# Mutating a helical minibinder against a thioredoxin-like fold protein

The surface covered by this binder was a patchwork of helix and loop on a thioredoxin-like fold domain-containing protein. An exposed proline and tyrosine offered a nonpolar ledge, with a lysine-bearing loop on one side and an acidic loop, close to the target's N-terminus, on the other.

Target sequence: MDISVIKASLVNDFNGIKIGSDDAPKKIIEFMNLRCPYCKQWFEDSRTVLDQAVADGKVQRIIKLLDKDKISLQRGNVMHEYIRPDSDQALIQIQQAYDTQDIWGDFELEDVANYAENTLHFEQQANRELQQEIRNEAEQANIKFVPTVVIGEHIFDESIDEATLTSYLTE

Starting binder, 69 residues: QPPPFTWAYAAEARRILRELIREAEEARRRRGGEGADEDEEEFIEELEELYEDFDPEDAERLEELLRRR

Folding the sequences together gives this model.
Amino acid sequence: MDISVIKASLVNDFNGIKIGSDDAPKKIIEFMNLRCPYCKQWFEDSRTVLDQAVADGKVQRIIKLLDKDKISLQRGNVMHEYIRPDSDQALIQIQQAYDTQDIWGDFELEDVANYAENTLHFEQQANRELQQEIRNEAEQANIKFVPTVVIGEHIFDESIDEATLTSYLTE
Amino acid sequence: QPPPFTWAYAAEARRILRELIREAEEARRRRGGEGADEDEEEFIEELEELYEDFDPEDAERLEELLRRR
Repeated sequence: MDISVIKASLVNDFNGIKIGSDDAPKKIIEFMNLRCPYCKQWFEDSRTVLDQAVADGKVQRIIKLLDKDKISLQRGNVMHEYIRPDSDQALIQIQQAYDTQDIWGDFELEDVANYAENTLHFEQQANRELQQEIRNEAEQANIKFVPTVVIGEHIFDESIDEATLTSYLTE
Repeated sequence: QPPPFTWAYAAEARRILRELIREAEEARRRRGGEGADEDEEEFIEELEELYEDFDPEDAERLEELLRRR
């Protein structure tokens, strides 16, 4: 895909789920959808490296849960309504959603909501305005796929190797 | 018929799409890029569209594109 059309300068660092210090020298911004299997791959593959970088104060993660129109991904849009905005609970919920993705990922939308509430014991959040802001931001920045990860001027997806990711986090 | 949607299928389809886009971009570059064949540009656009949000419903479309190649 052609990432040269993505306008990293239009990606903000204040909207989303923030993990780590606002004073970190780098921000890694992660556009993700909870039904996307490639976002699950990114979340799991990057977890150890990112957790260490956050703990070391090198980076702040900013996860932007992006609503998508595609019918399959609309199931992720429903699950996004159940993610708490605070960092510790959000990561736990996101991991639980990805761990169970194969279960709820093909449900009808109402059944996704029922699963979130009655099986995962998540509570619906008042976050529709944030979801719309993230959607508008992605459109303005010409972000068309998930995961799209931005750190400085670097833009990549789940296919990044660990050495390259580590380099971006330390430079 | 494509296999049921699974992690293995999704990851494989994404990898294939990345390779096809890379090959098509290289072929376009060898022709000078500008004034490129309209069919080539349409093919690249279709591959990129599938890459954006690939799901099980796109599997038949991907197979059709591969047959036309």

The binder's first helix ran past the target's P37 and Y38 toward E158 and S159. Its second helix approached the target's M1, and the following loop lay against the target's K68, K70, S72, L73, K144 and F145.

All structures and binding outcomes here were computed, with each outcome drawn from the assessment of a predicted interface and none from experiment. Each variant was compared with the parent sequence, meaning the best design up to that point. All mutations were in the binder.

## E52I

E52I was expected to reduce affinity. In the parent, E52 sat in the loop after helix 2 and rested against the target's K144 and F145. Isoleucine might seem a natural partner for a phenylalanine, but the variant could not be placed on the target with confidence. Glutamate may have suited this spot because it could lay its methylenes against the target while keeping a polar tip near the lysine. The parent was kept.

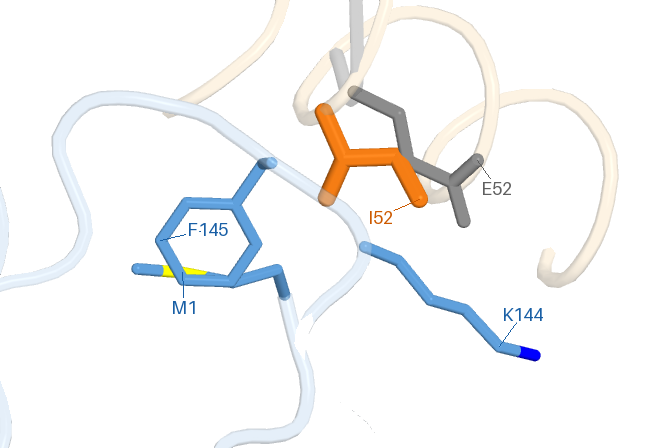
E52I laid onto the parent's pose near target M1, K144 and F145, with the old side chain gray, the new one orange and target residues blue. In every panel, a dashed line is a polar contact in that particular model; the description keeps to bonds found in a majority of the models.

## A11E and E52R

Combining A11E with E52R also lowered the expected affinity, and the pair was dropped. A11, in helix 1, had only grazed the target's Y38, so glutamate would have brought a charge to the edge of the nonpolar ledge. Arginine at 52 reversed the charge beside the target's K144. Either could have been unfavorable, but no reliable complex emerged and their effects could not be separated.

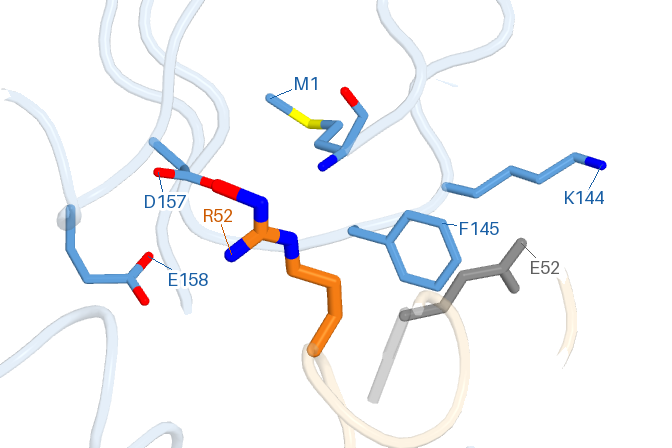
E52R with target M1, K144, F145, D157 and E158.

## A10V

A loss of affinity was predicted for A10V. The binder's A10, in helix 1, had made a backbone hydrogen bond to the target's Y38, which put the helix very close to that residue. Valine is bulkier and, being branched at the beta carbon, less comfortable in a helix, so it may have disturbed this approach. Its binding mode was uncertain, and alanine stayed.

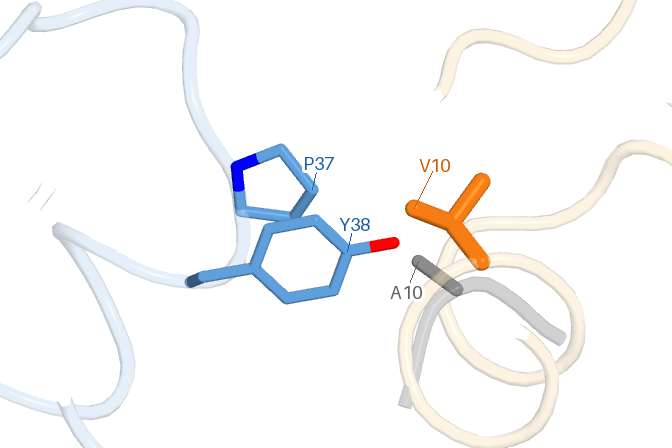
A10V superimposed on the parent's pose beside target P37 and Y38.

## R14W

Replacing R14 with tryptophan was expected to weaken binding. From helix 1, the arginine had lain against the target's Y38, hydrogen-bonded to the backbone of V146 and formed a salt bridge with E158. Tryptophan could in principle pack against a tyrosine, but it had no charge to offer the glutamate. That loss, perhaps with the bulk of the ring, could explain why no convincing pose was found. The mutation was discarded.

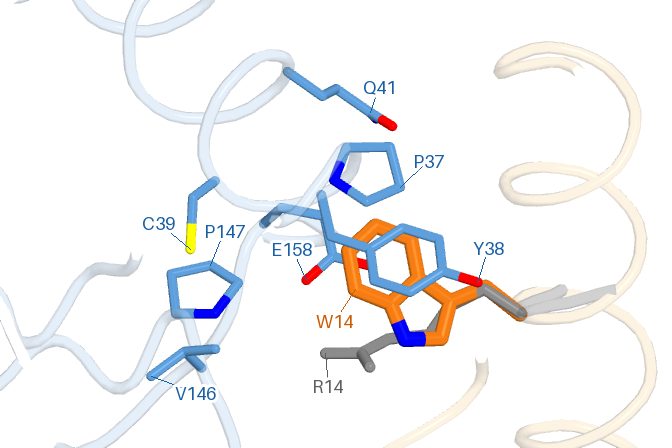
R14W overlaid on the parent's pose among target residues including Y38, V146 and E158.

## R18Q

For R18Q, the expectation was reduced affinity. One helical turn beyond R14, the binder's R18 had also paired with the target's E158, while leaning on S159. Glutamine remained polar but was shorter and neutral, and the model no longer settled on a dependable arrangement. The acidic loop seemed to favor a long, positively charged partner here, and R18 was retained.

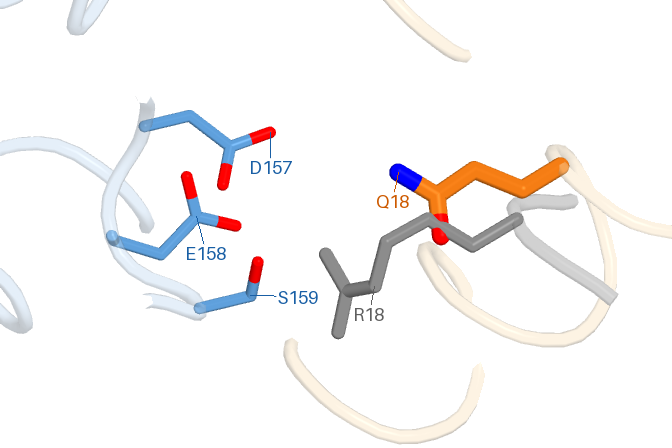
R18Q beside target D157, E158 and S159.

## R14H and D53A

Together, R14H and D53A were expected to reduce affinity. In the binder's loop, D53 had formed a salt bridge with the target's K68, made a backbone hydrogen bond to K70 and touched L73. Alanine removed its carboxylate, while histidine at 14 was short and probably too weakly charged to pair well with the target's E158. The complex became uncertain, with no way to apportion the loss, and neither mutation was kept.

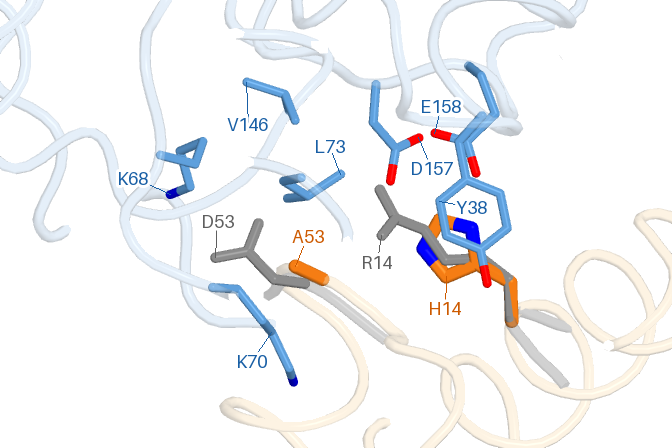
D53A and R14H placed on the parent's pose, with target residues including Y38, K68, K70, L73 and E158.

## E48L and D53V

Expected affinity fell with E48L and D53V. E48, in helix 2, had made only glancing contact with the target's D2, and leucine would have removed a pairing of like charges. Valine at 53, however, gave up the salt bridge to the target's K68 and put a branched nonpolar group in a charged setting. That was a plausible cause, although the pair yielded no trustworthy pose and E48L was never tested alone. The parent stood.

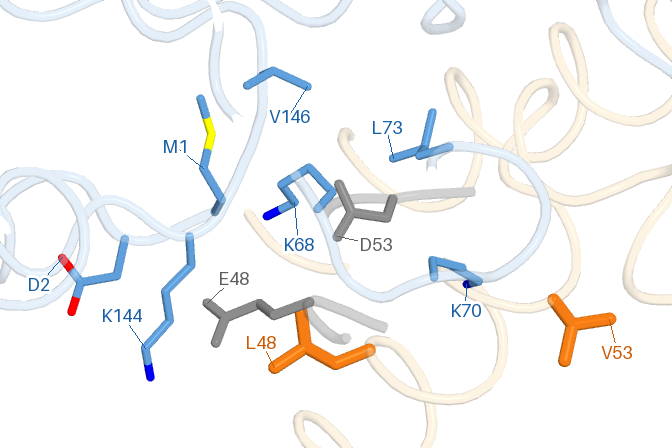
D53V and E48L laid onto the parent's pose, with target residues including D2, K68, K70 and L73.

## Y51D

The Y51D variant was predicted to bind less tightly and was set aside. At the end of helix 2, Y51 had packed against the target's M1 and hydrogen-bonded to D157. Aspartate lacked the ring and the reach, and it added negative charge near an acidic loop. These changes probably accounted for the absence of a well-defined complex.

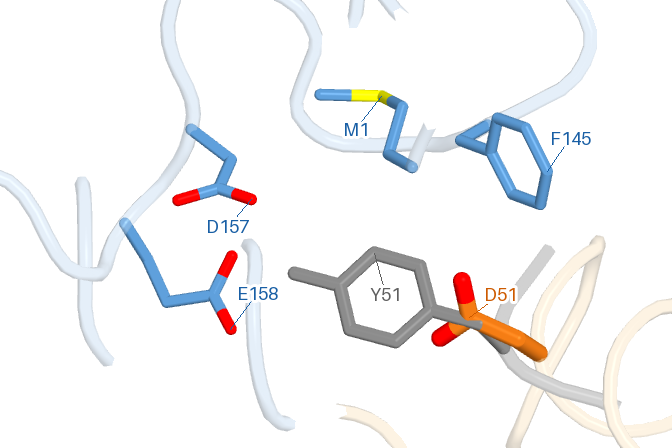
Y51D near target M1, F145, D157 and E158.

## A11I and E38P

A11I with E38P was expected to enhance affinity greatly. Where alanine had just brushed the target's Y38, I11 packed against P37, Y38 and Q41, covering the ledge with a side chain of suitable chemistry. The binder's loop also gained hydrogen bonds, from D53 to the backbone of the target's V146 and from the F54 backbone to the target's Y38.

The binder's position 38, in helix 2, made no lasting contact as either glutamate or proline. Isoleucine offered the more visible explanation, but proline could have altered the binder's own conformation, and neither was tested alone. Both were carried into the new parent sequence.

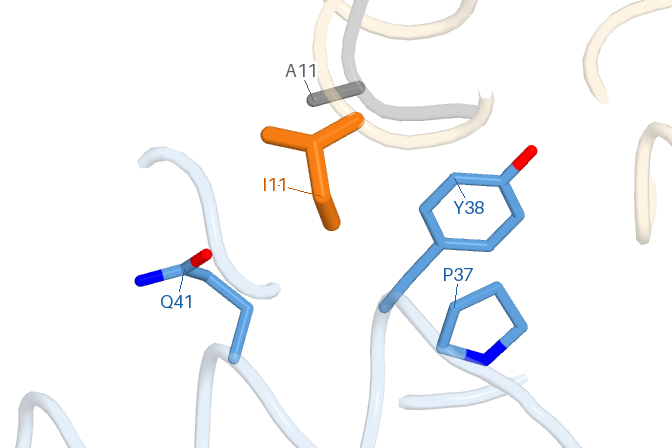
A11I with target P37, Y38 and Q41.

## A13L

Adding A13L raised the expected affinity further. Neither residue at this helix 1 position contacted the target consistently, and the model actually lost the hydrogen bonds from the binder's A10 backbone to the target's Y38 and from R14 to the target's V146 backbone. The contacts therefore did not explain the gain. Leucine may have steadied the binder's own fold, and it joined the parent sequence.

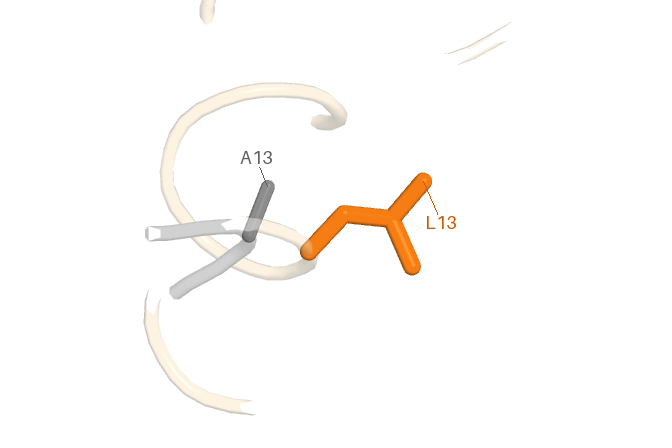
A13L, with no target residue close enough to be drawn.

## I11W and D58Y

A large drop in affinity was expected from I11W and D58Y. I11 had fitted against the target's P37 and Y38, where tryptophan may have been too big. D58, in helix 3, had formed a salt bridge with the target's K70 that tyrosine could not reproduce. Either mutation might have caused the loss of a credible binding mode, and both were rejected.

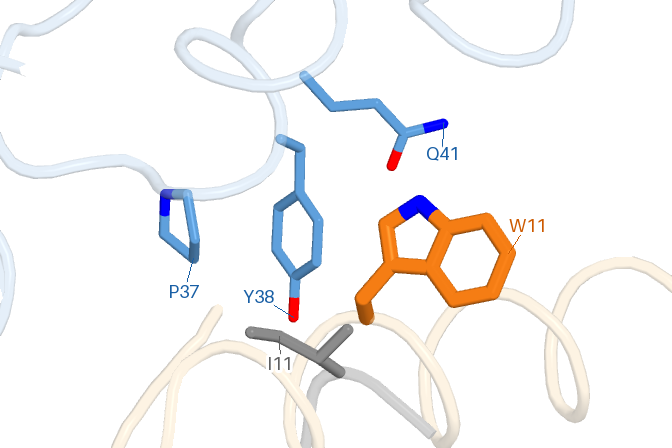
I11W overlaid on the parent's pose beside target P37, Y38 and Q41.

## R14V

R14V was expected to reduce affinity sharply. In this parent, R14 still lay against the target's Y38 and paired with E158. Valine offered a little nonpolar surface but neither the length nor the charge to engage the glutamate, which probably explained why its placement was unreliable. Arginine remained.

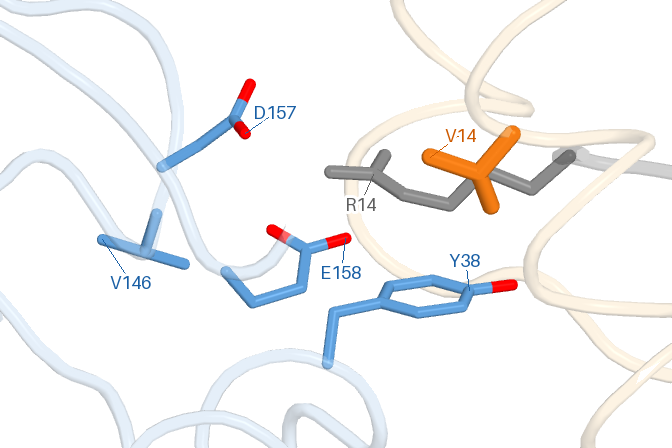
R14V with target Y38, V146, D157 and E158.

## R14H

On its own, R14H brought a steep fall in expected affinity and was not adopted. The arginine's contacts with the target's Y38 and E158 gave way to an unresolved pose. Histidine is mostly uncharged at neutral pH, so the result fitted those for tryptophan and valine: neither a ring nor a nonpolar group appeared to substitute for a positive charge on a flexible stalk.

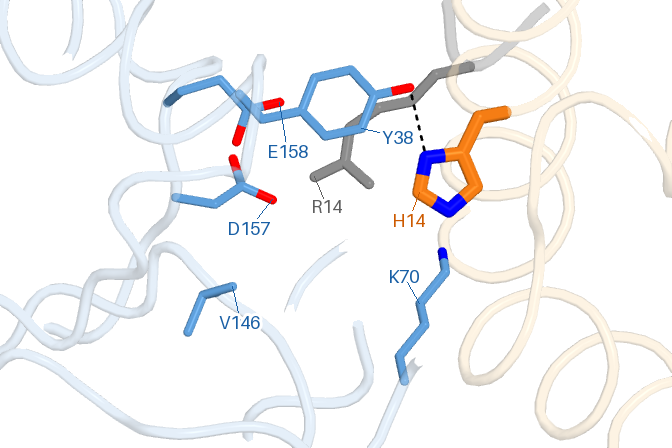
R14H among target Y38, K70, V146, D157 and E158.

## R14K

Lysine at the same position, R14K, was expected to enhance affinity. K14 preserved both the packing against the target's Y38 and the salt bridge to E158, and the binder's E52 picked up contact with the target's F145, as in the starting design. Of the replacements tried at 14, only lysine kept both length and charge. Its advantage over arginine was less clear, though its slimmer tip may have let the neighboring surfaces settle together. This variant became the parent sequence.

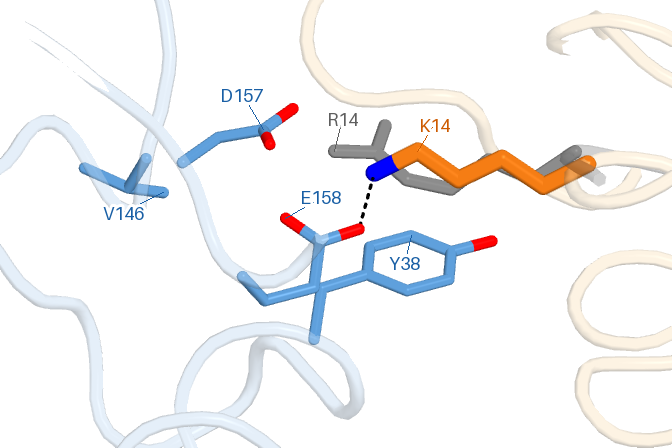
R14K with target Y38, V146, D157 and E158.

## D53E

D53E was predicted to cost a great deal of affinity. By now D53 paired with the target's K68, hydrogen-bonded through its backbone to K70, packed against L73 and F145, and hydrogen-bonded to the V146 backbone. Glutamate kept the charge but added a methylene, and the complex could no longer be modelled with assurance. Consistent with the variants carrying alanine and valine, this site seemed to need a carboxylate at just the reach of aspartate, which was kept.

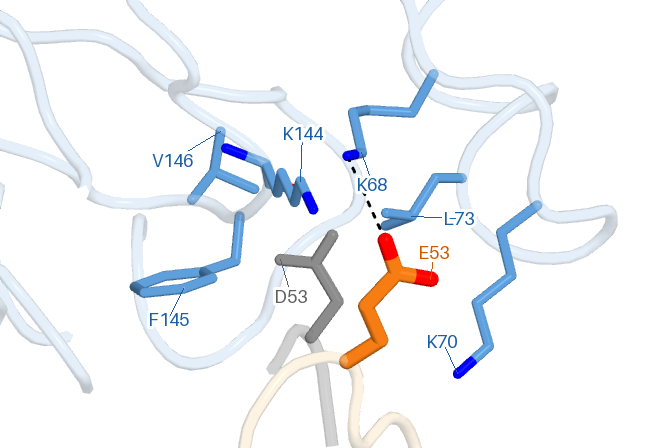
D53E among target K68, K70, L73, K144, F145 and V146.

## R18K and D55V

R18K and D55V together were expected to reduce affinity substantially, and the binder shifted on the target. K18 exchanged arginine's salt bridge with the target's E158 for one with D157, while touching M1 and hydrogen-bonding to S159. In the loop, D55 had nestled against the target's K70 and S72, forming a salt bridge with the lysine and a hydrogen bond with the serine. V55 lost these and lay against L73 instead.

The binder's W7 also left the target's R35, Y38 and S72 and gained contact with Q41, while A10 packed against Y38 and recovered its backbone hydrogen bond. The new contacts apparently did not compensate, although neither mutation could be singled out. The parent was retained.

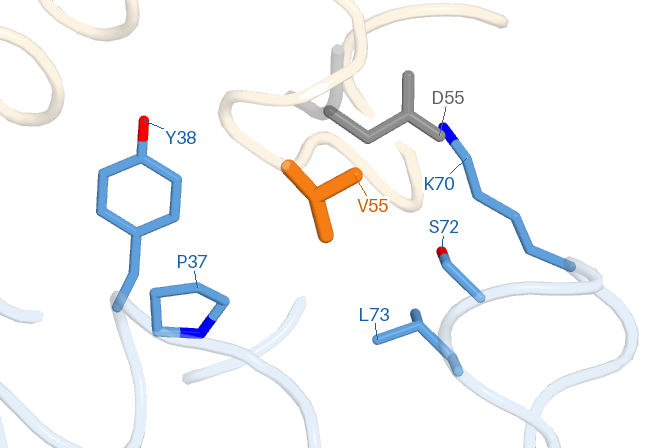
D55V with target P37, Y38, K70, S72 and L73.

## The resulting design

The best design carried A11I, A13L, R14K and E38P. Its interface was confidently predicted, and its expected affinity was far above that of the starting binder.

Final sequence: QPPPFTWAYAIELKRILRELIREAEEARRRRGGEGADPDEEEFIEELEELYEDFDPEDAERLEELLRRR

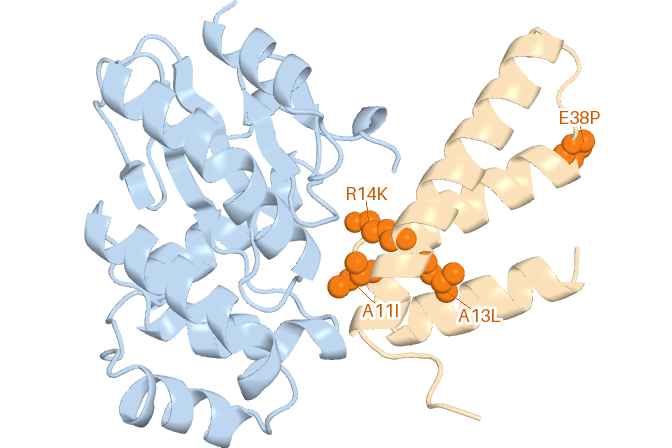
The final complex, with the target pale blue, the binder pale orange and side chains that differ from the start shown as orange spheres.

## What this target wants from a binder

The predictions favored nonpolar cover over the target's P37 and Y38, supplied by the binder's W7 and a medium-sized I11, with a small alanine at 10. Farther along helix 1, they favored long, positive side chains facing the target's E158: lysine at 14 and arginine at 18. The binder's Y51 combined packing on the target's M1 with a hydrogen bond to D157.

Toward the target's lysines, the preferred surface was acidic, with E52 beside K144 and F145, aspartate specifically at 53 for K68, and D55 and D58 facing K70. The evidence for 55 and 58 came only from paired mutations. L13 and P38 belonged to the favored binder without steady target contacts.

The predictions argued against neutral residues at 14 and 18, valine at 10, aspartate at 51, nonpolar replacements for the loop's acids and a longer acid at 53. Very bulky or acidic residues at 11 were also suspect, though each was tried only alongside another mutation.